Designing a minibinder against a Roadblock/LAMTOR2 domain

An exposed strand edge beside a largely nonpolar helix face poses a double chemical problem: a partner must satisfy backbone hydrogen bonds while fitting side chains against the neighboring surface. A Roadblock/LAMTOR2 domain-containing protein from Micrococcales presented such a site to a 68-residue minibinder. All structures and binding effects described here were computed, and none was tested experimentally.

Target sequence: MIIRQNGLQVAATLRHAVEGIRRVILVQRDGTPFSDDGPEHDRDRLGALVVASVEMAHHTAAGASLTGLATCTIRTDDGAVVAVPVGDRFALAVIVEPTVNLVLLQRVLQPQVDHLLALDGGA

Starting binder sequence: MLKVEHNPEKKELIVDIGDMRIKAVKKDGELNVDIDLKNAGIEDIEKKIPAKMENGDFKEAIEEIKKQ

Co-folded model of the target and the binder:
Amino acid sequence: MIIRQNGLQVAATLRHAVEGIRRVILVQRDGTPFSDDGPEHDRDRLGALVVASVEMAHHTAAGASLTGLATCTIRTDDGAVVAVPVGDRFALAVIVEPTVNLVLLQRVLQPQVDHLLALDGGA
Amino acid sequence: MLKVEHNPEKKELIVDIGDMRIKAVKKDGELNVDIDLKNAGIEDIEKKIPAKMENGDFKEAIEEIKKQ
Repeated sequence: MIIRQNGLQVAATLRHAVEGIRRVILVQRDGTPFSDDGPEHDRDRLGALVVASVEMAHHTAAGASLTGLATCTIRTDDGAVVAVPVGDRFALAVIVEPTVNLVLLQRVLQPQVDHLLALDGGA
Repeated sequence: MLKVEHNPEKKELIVDIGDMRIKAVKKDGELNVDIDLKNAGIEDIEKKIPAKMENGDFKEAIEEIKKQ
């Protein structure tokens, strides 16, 4: 079972390993924030943003019969959002500076997603 | 303005809808999707993505992909 401290510990681990992380947020499938290392005033907005991004990625790829979304990266002029489905209950999102090493981030993300999956699916 | 490039052999899809470009690639069983929003910031994502999904050009792109 995932608890809020699990998401906060993942955030700390990621920030230690990767320079340029602005925020790490774990959200439920409905967009409800579950853990968040950033300020409260825009938390719900970011939860909605994460769900919308994952939904578009799924929808577009499904048009070409591509399934099994591992990572969705939204790049903008002032930064990026890297969103990763964590089973069918959560999504982990990392808000980053435009200069972040995305290859390093994705490499460090995988063990963290696997850890959260083990906690979510544990009996 | 609307461009769709679908390569089923490489499991690669590129959709260009003006200020948004989507690239989906499935490699080694992992699907990675990159969405590039031009002339936008992170704060614009929550509005622009749903609006683009309801856009006629996006719906036309999805239908074109299904034909290929």

In the starting model, the binder's fourth strand paired with the target's backbone from Gly68 to Arg75, turning binder Leu31, Val33, Ile35 and Leu37 into the interface. The binder's helices lay along the target's helical surface from Arg45 to Ala64. This design was the initial running best.

The predicted affinity conferred by K26S/L31A/E46M/F58I trailed far behind that of the running best. Binder Ser26 lost the lysine's hydrogen bond to the target's Thr67 backbone, and binder Ala31 no longer reached target Ala61. Binder Ile58 gave up target His59 and Thr60, although binder Met46 added target Leu46. Thinner packing probably outweighed that gain.

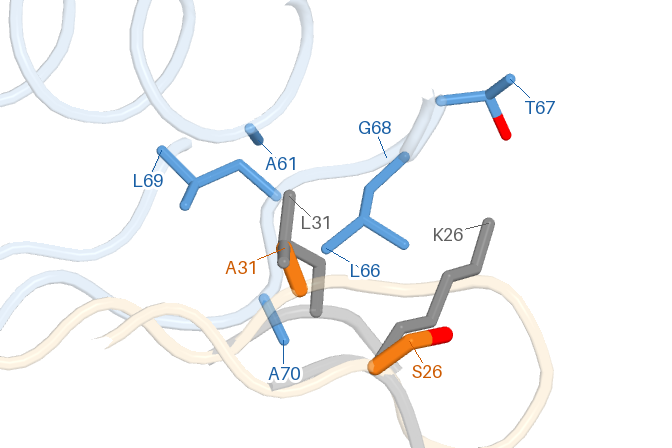
L31A and K26S are shown near target Ala61, Leu66, Thr67 and Leu69, with old side chains gray, new ones orange and target residues blue. In every panel, a dashed line is a polar contact in that particular model; a bond that most other predictions lack is treated as absent in the text.

The modeled interaction made by the K26I/I35D/I45Y/I65L mutant lost much strength against the running best, and no reliable binding arrangement emerged. Binder Ile35 had rested against target Met56 and Ile74, so burying a carboxylate there was one plausible cause.

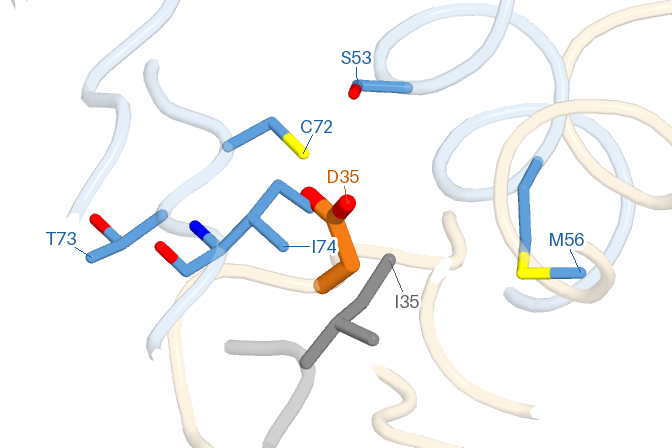
I35D is overlaid on the earlier pose beside target Met56 and Ile74.

After L13Y/I35E/N39H/K52F, the expected affinity was far lower. The complex could not be modeled with confidence. This mutant also put an acid at binder position 35, and it enlarged binder Leu13, which had fitted against target Thr60 and Ala64. Either change might have spoiled the fit.

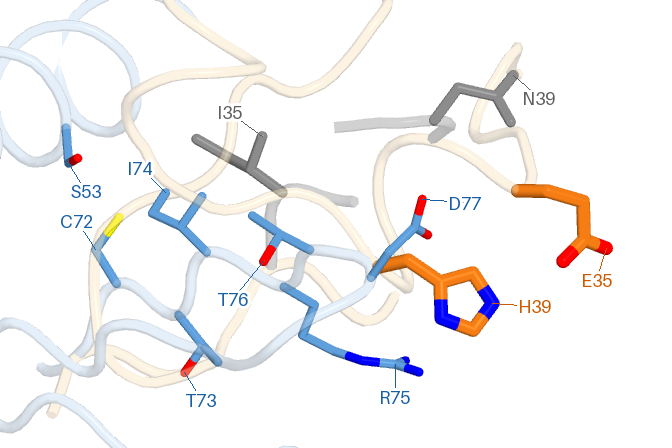
I35E and N39H are overlaid on the earlier pose along target Cys72 to Asp77.

The computed affinity conferred by V33N fell far below that of the running best, leaving the binder's placement uncertain. Binder Val33 had touched target Ala57 and Leu69 while its backbone bonded to target Thr71 and Thr73. This lone swap suggested that a polar amide was ill suited to the nonpolar recess, and asparagine also favors strands less than valine does.

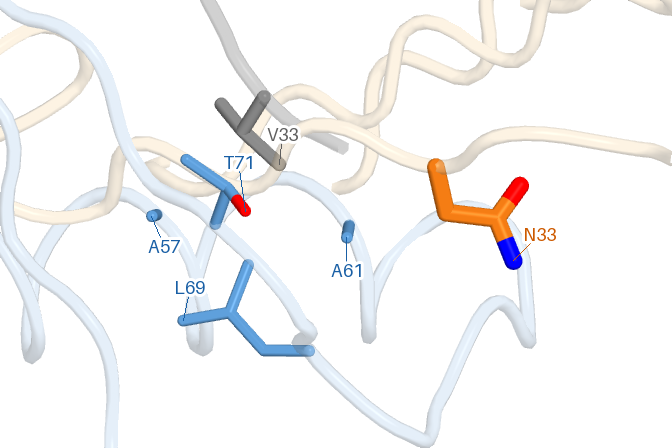
V33N is overlaid on the earlier pose near target Ala57, Leu69 and Thr71.

The interaction made by the H6Y/K26V/V33S/E46Y mutant was predicted to be much weaker than that of the running best. With no dependable structure to inspect, the loss of binder Val33 was again a suspect, though the other swaps could have contributed.

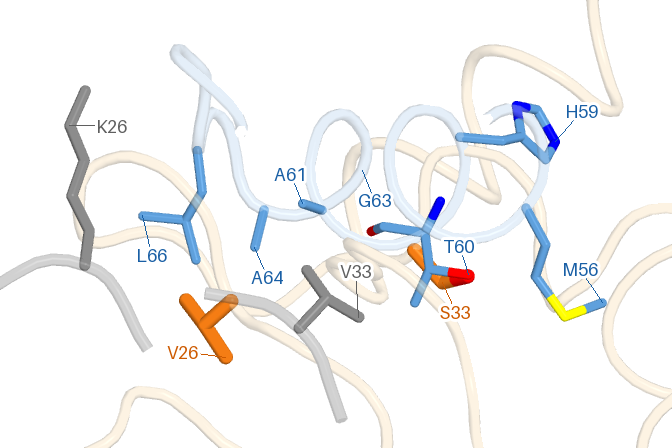
V33S and K26V are overlaid on the earlier pose near target Thr60, Ala61 and Leu66.

After V33N/D34L/I35M/I45M, the predicted affinity was far lower, and the binding geometry was unresolved. V33N had been enough to do this alone, so little could be learned about its companions.

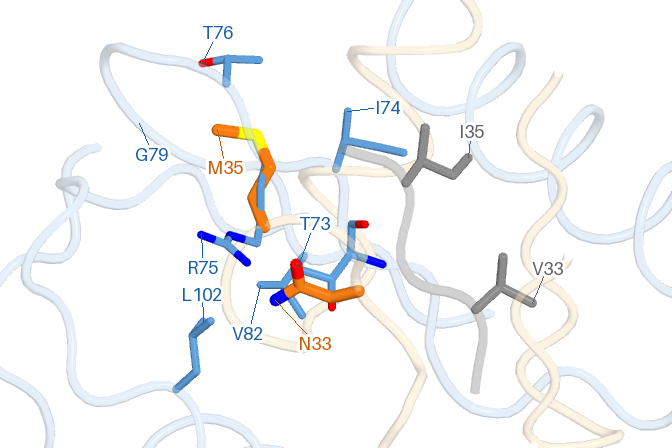
V33N and I35M are overlaid on the earlier pose with target Thr73 to Thr76.

The expected affinity conferred by K26G/V33A/D36I/I49A trailed that of the running best by a wide margin. No convincing complex formed in the model. Alanine shortened both binder Val33 and binder Ile49, which had covered target Ala52, Ser53 and Met56, hinting that side-chain volume mattered as well as nonpolar character.

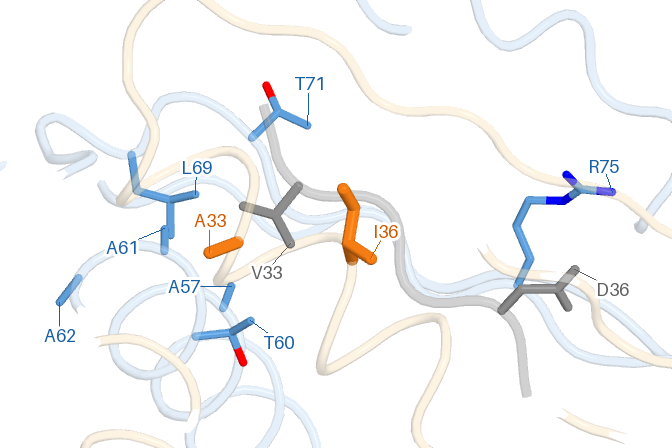
V33A and D36I are overlaid on the earlier pose near target Ala57, Leu69 and Arg75.

The modeled interaction made by the F58Y mutant gained strength over the running best. Phe58, on the binder's second helix, had lain against target Met56, His59 and Thr60. Tyrosine kept the packing on Met56 and His59 and formed hydrogen bonds to His59 and Thr60. A ring tipped with a hydroxyl apparently suited this partly polar patch, and F58Y was carried forward in the new running best.

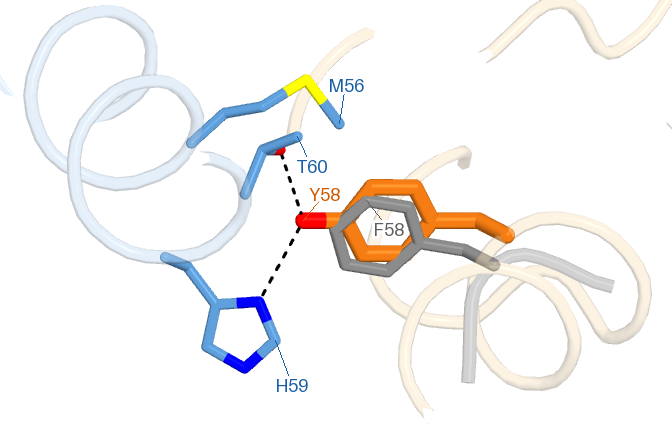
F58Y is shown with target Met56, His59 and Thr60.

After L31V/D36W/I45L/M53S, the computed affinity was lower. Binder Val31 fell short of target Ala61, and binder Ser53 only grazed target Met56, whereas methionine had spanned Glu55, Met56 and His59. Binder Leu45 preserved the isoleucine's contacts and binder Trp36 leaned on target Arg75, seemingly without making up the loss.

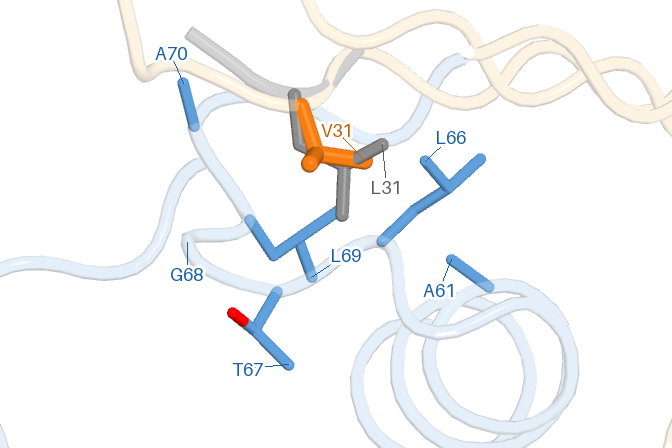
L31V is shown with target Ala61 and Leu66 to Ala70.

The predicted affinity conferred by A40S/E43S/M53F/Y58F trailed that of the running best. Binder Phe58 lacked the tyrosine's hydrogen bonds, and binder Phe53 made no lasting contact. These losses probably outweighed any relief from removing the charge of binder Glu43 near target Asp78.

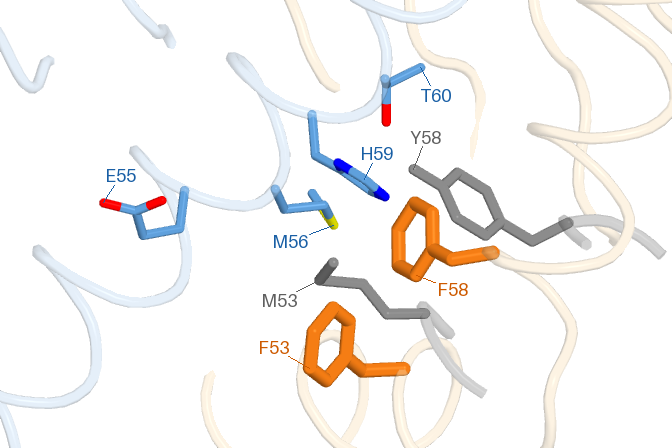
Y58F and M53F are shown with target Glu55, Met56, His59 and Thr60.

The interaction made by the I22L/L31E/M53F/I65L mutant was expected to lose much strength against the running best, and its pose was uncertain. Binder Leu31 had nestled among target Ala61, Leu66 and Leu69, where a glutamate would presumably shed water with little compensation.

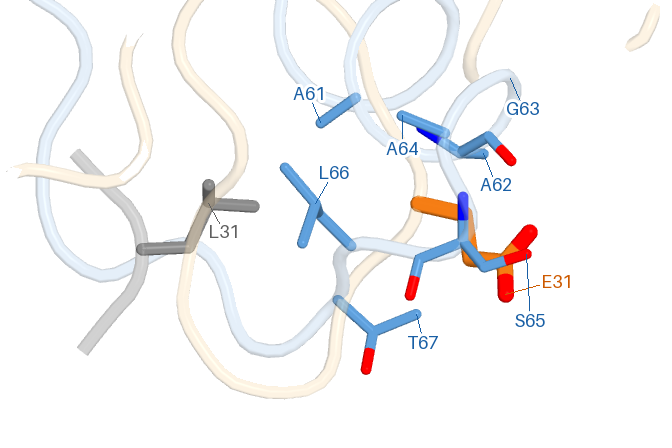
L31E is overlaid on the earlier pose beside target Ala61 to Thr67.

After K38Y, the modeled affinity was about the same. Neither side chain at this binder loop position engaged the target steadily. A salt bridge appeared between binder Asp36 and target Arg75, while binder Glu46 lost touch with target Leu49. The swap was not kept.

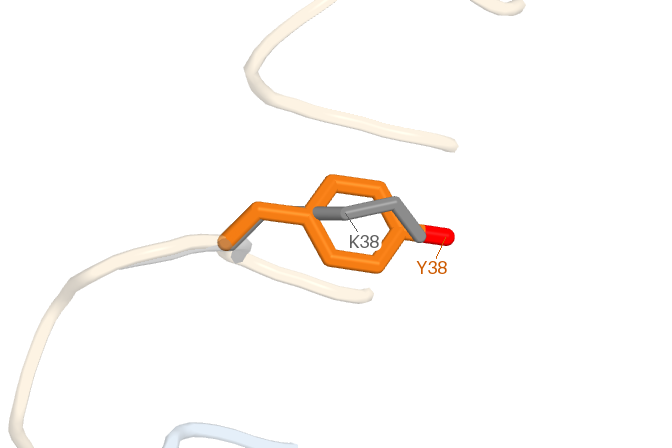
K38Y is shown with no target residue close enough to be drawn.

The computed affinity conferred by G29P/N39V/I42R/I62Y lay far below that of the running best, with no trustworthy docking. Binder Ile42 had tucked against target Gly79, Ala80 and Ile95, a niche that a long, charged arginine may have been unable to occupy.

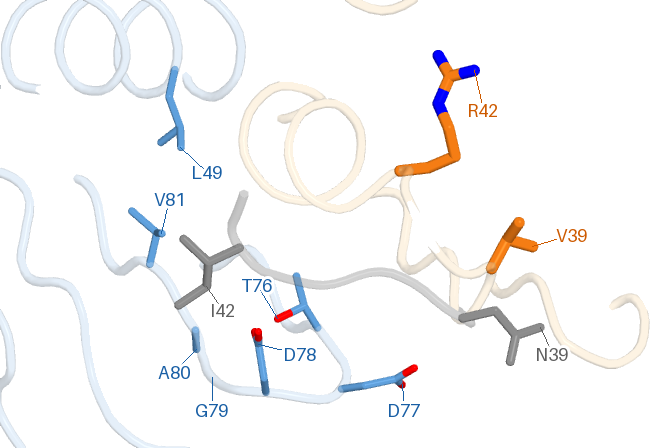
I42R and N39V are overlaid on the earlier pose near target Thr76 to Val81.

The predicted interaction made by the I35K/E43H/I45Y/I62Q mutant weakened greatly against the running best, and the binder could not be placed reliably. Lysine, like the earlier acids, brought charge to the binder's nonpolar position 35. Binder Tyr45 may also have crowded target Leu49 and Ile74.

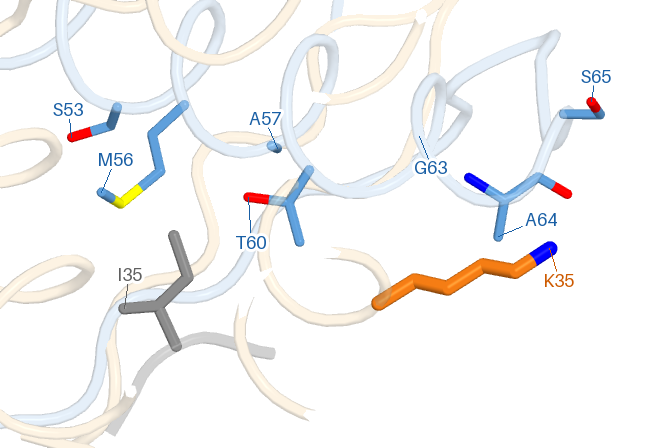
I35K is overlaid on the earlier pose near target Ser53, Met56 and Ala57.

After L13R/I22V/D36P/Y58F, the expected affinity was far lower, and the model settled on no clear arrangement. The swaps removed the hydroxyl of binder Tyr58, put a charge at a packing position and introduced proline into the pairing strand. Their effects could not be separated.

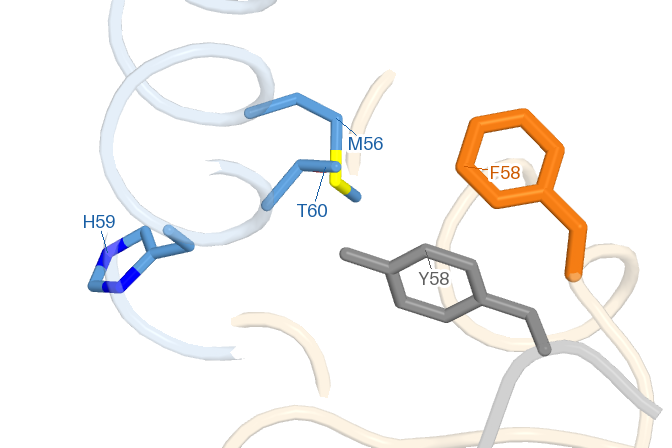
Y58F is shown with target Met56, His59 and Thr60.

The modeled affinity conferred by E46W trailed that of the running best. Binder Trp46 touched target Arg45 and Leu49 just as glutamate had, so its own contacts did not explain the decline. Contacts shifted elsewhere, including the loss of a hydrogen bond from the binder's Asn39 backbone to target Asp77.

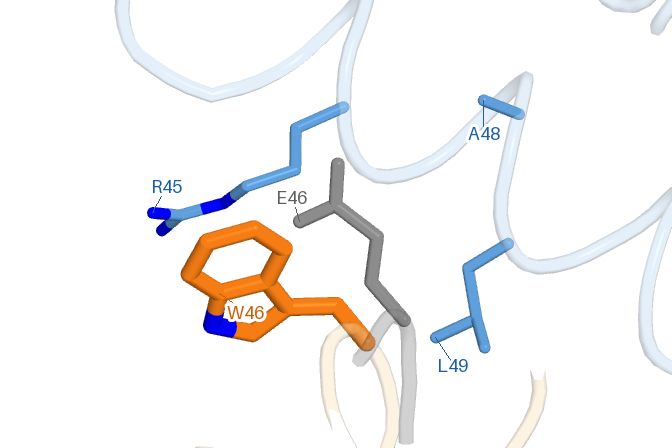
E46W is shown with target Arg45, Ala48 and Leu49.

The computed interaction made by the L37Y mutant lost strength against the running best. Binder Tyr37 kept the backbone hydrogen bond to target Arg75 but gave up the leucine's packing against target Ile74 and Thr76. The larger ring probably could not fit the same space.

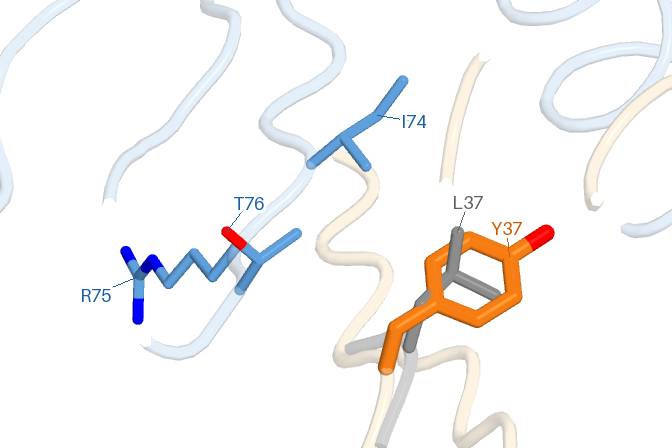
L37Y is shown with target Ile74, Arg75 and Thr76.

After N39G/G41K/I49L/I65V, the predicted affinity was higher, and this mutant became the running best. Binder Leu49 reached target Ser53 in addition to Ala52 and Met56. Binder Lys41 lay against target Asp78, and binder Glu43 no longer sat close to that acid. Binder Gly39 retained the backbone bond to target Asp77, while binder Val65 kept target Ala64 but released Gly63. Better packing and charge balance may both have helped, but no swap was tested alone.

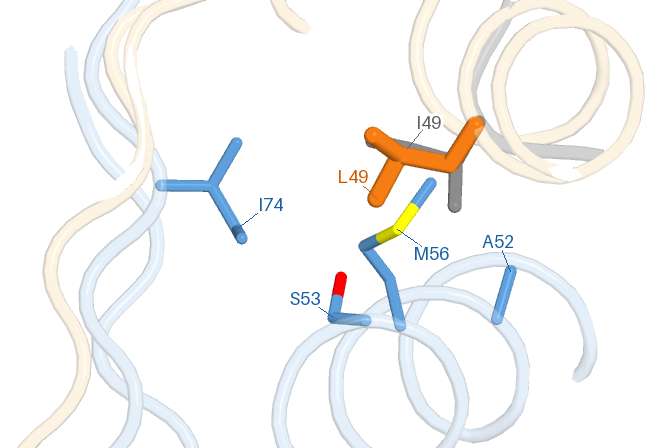
I49L is shown with target Ala52, Ser53, Met56 and Ile74.

The best design overall thus carried N39G/G41K/I49L/F58Y/I65V. Its interface was modeled with confidence, and it was predicted to bind far better than the start.

Final binder sequence: MLKVEHNPEKKELIVDIGDMRIKAVKKDGELNVDIDLKGAKIEDIEKKLPAKMENGDYKEAIEEVKKQ

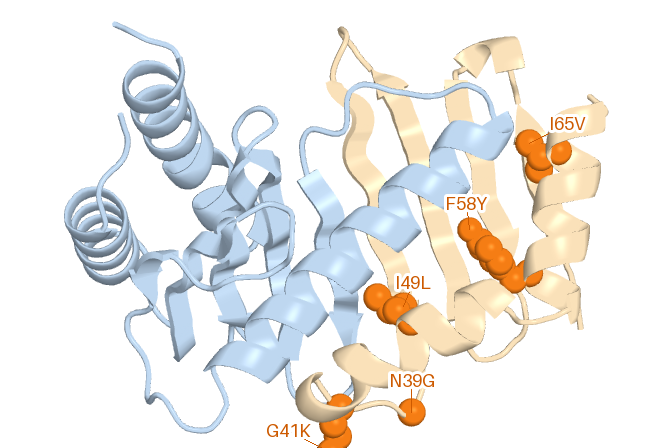
The whole final complex is shown with the target pale blue, the binder pale orange and the side chains that differ from the start as orange spheres.

The predictions favored a binder strand that paired with the target's edge and presented aliphatic side chains of the appropriate size at Leu31, Val33, Ile35 and Leu37. Single swaps supported binder Val33 and Leu37, along with Tyr58, whose hydroxyl-bearing ring suited target His59 and Thr60. Combined swaps pointed more tentatively to nonpolar binder residues Ile42, Ile45, Leu49 and Met53, and to a lysine near target Asp78. The predictions argued against charged, polar or shortened side chains on the binder strand's buried face, and against the bulky rings tried at binder positions 37 and 46.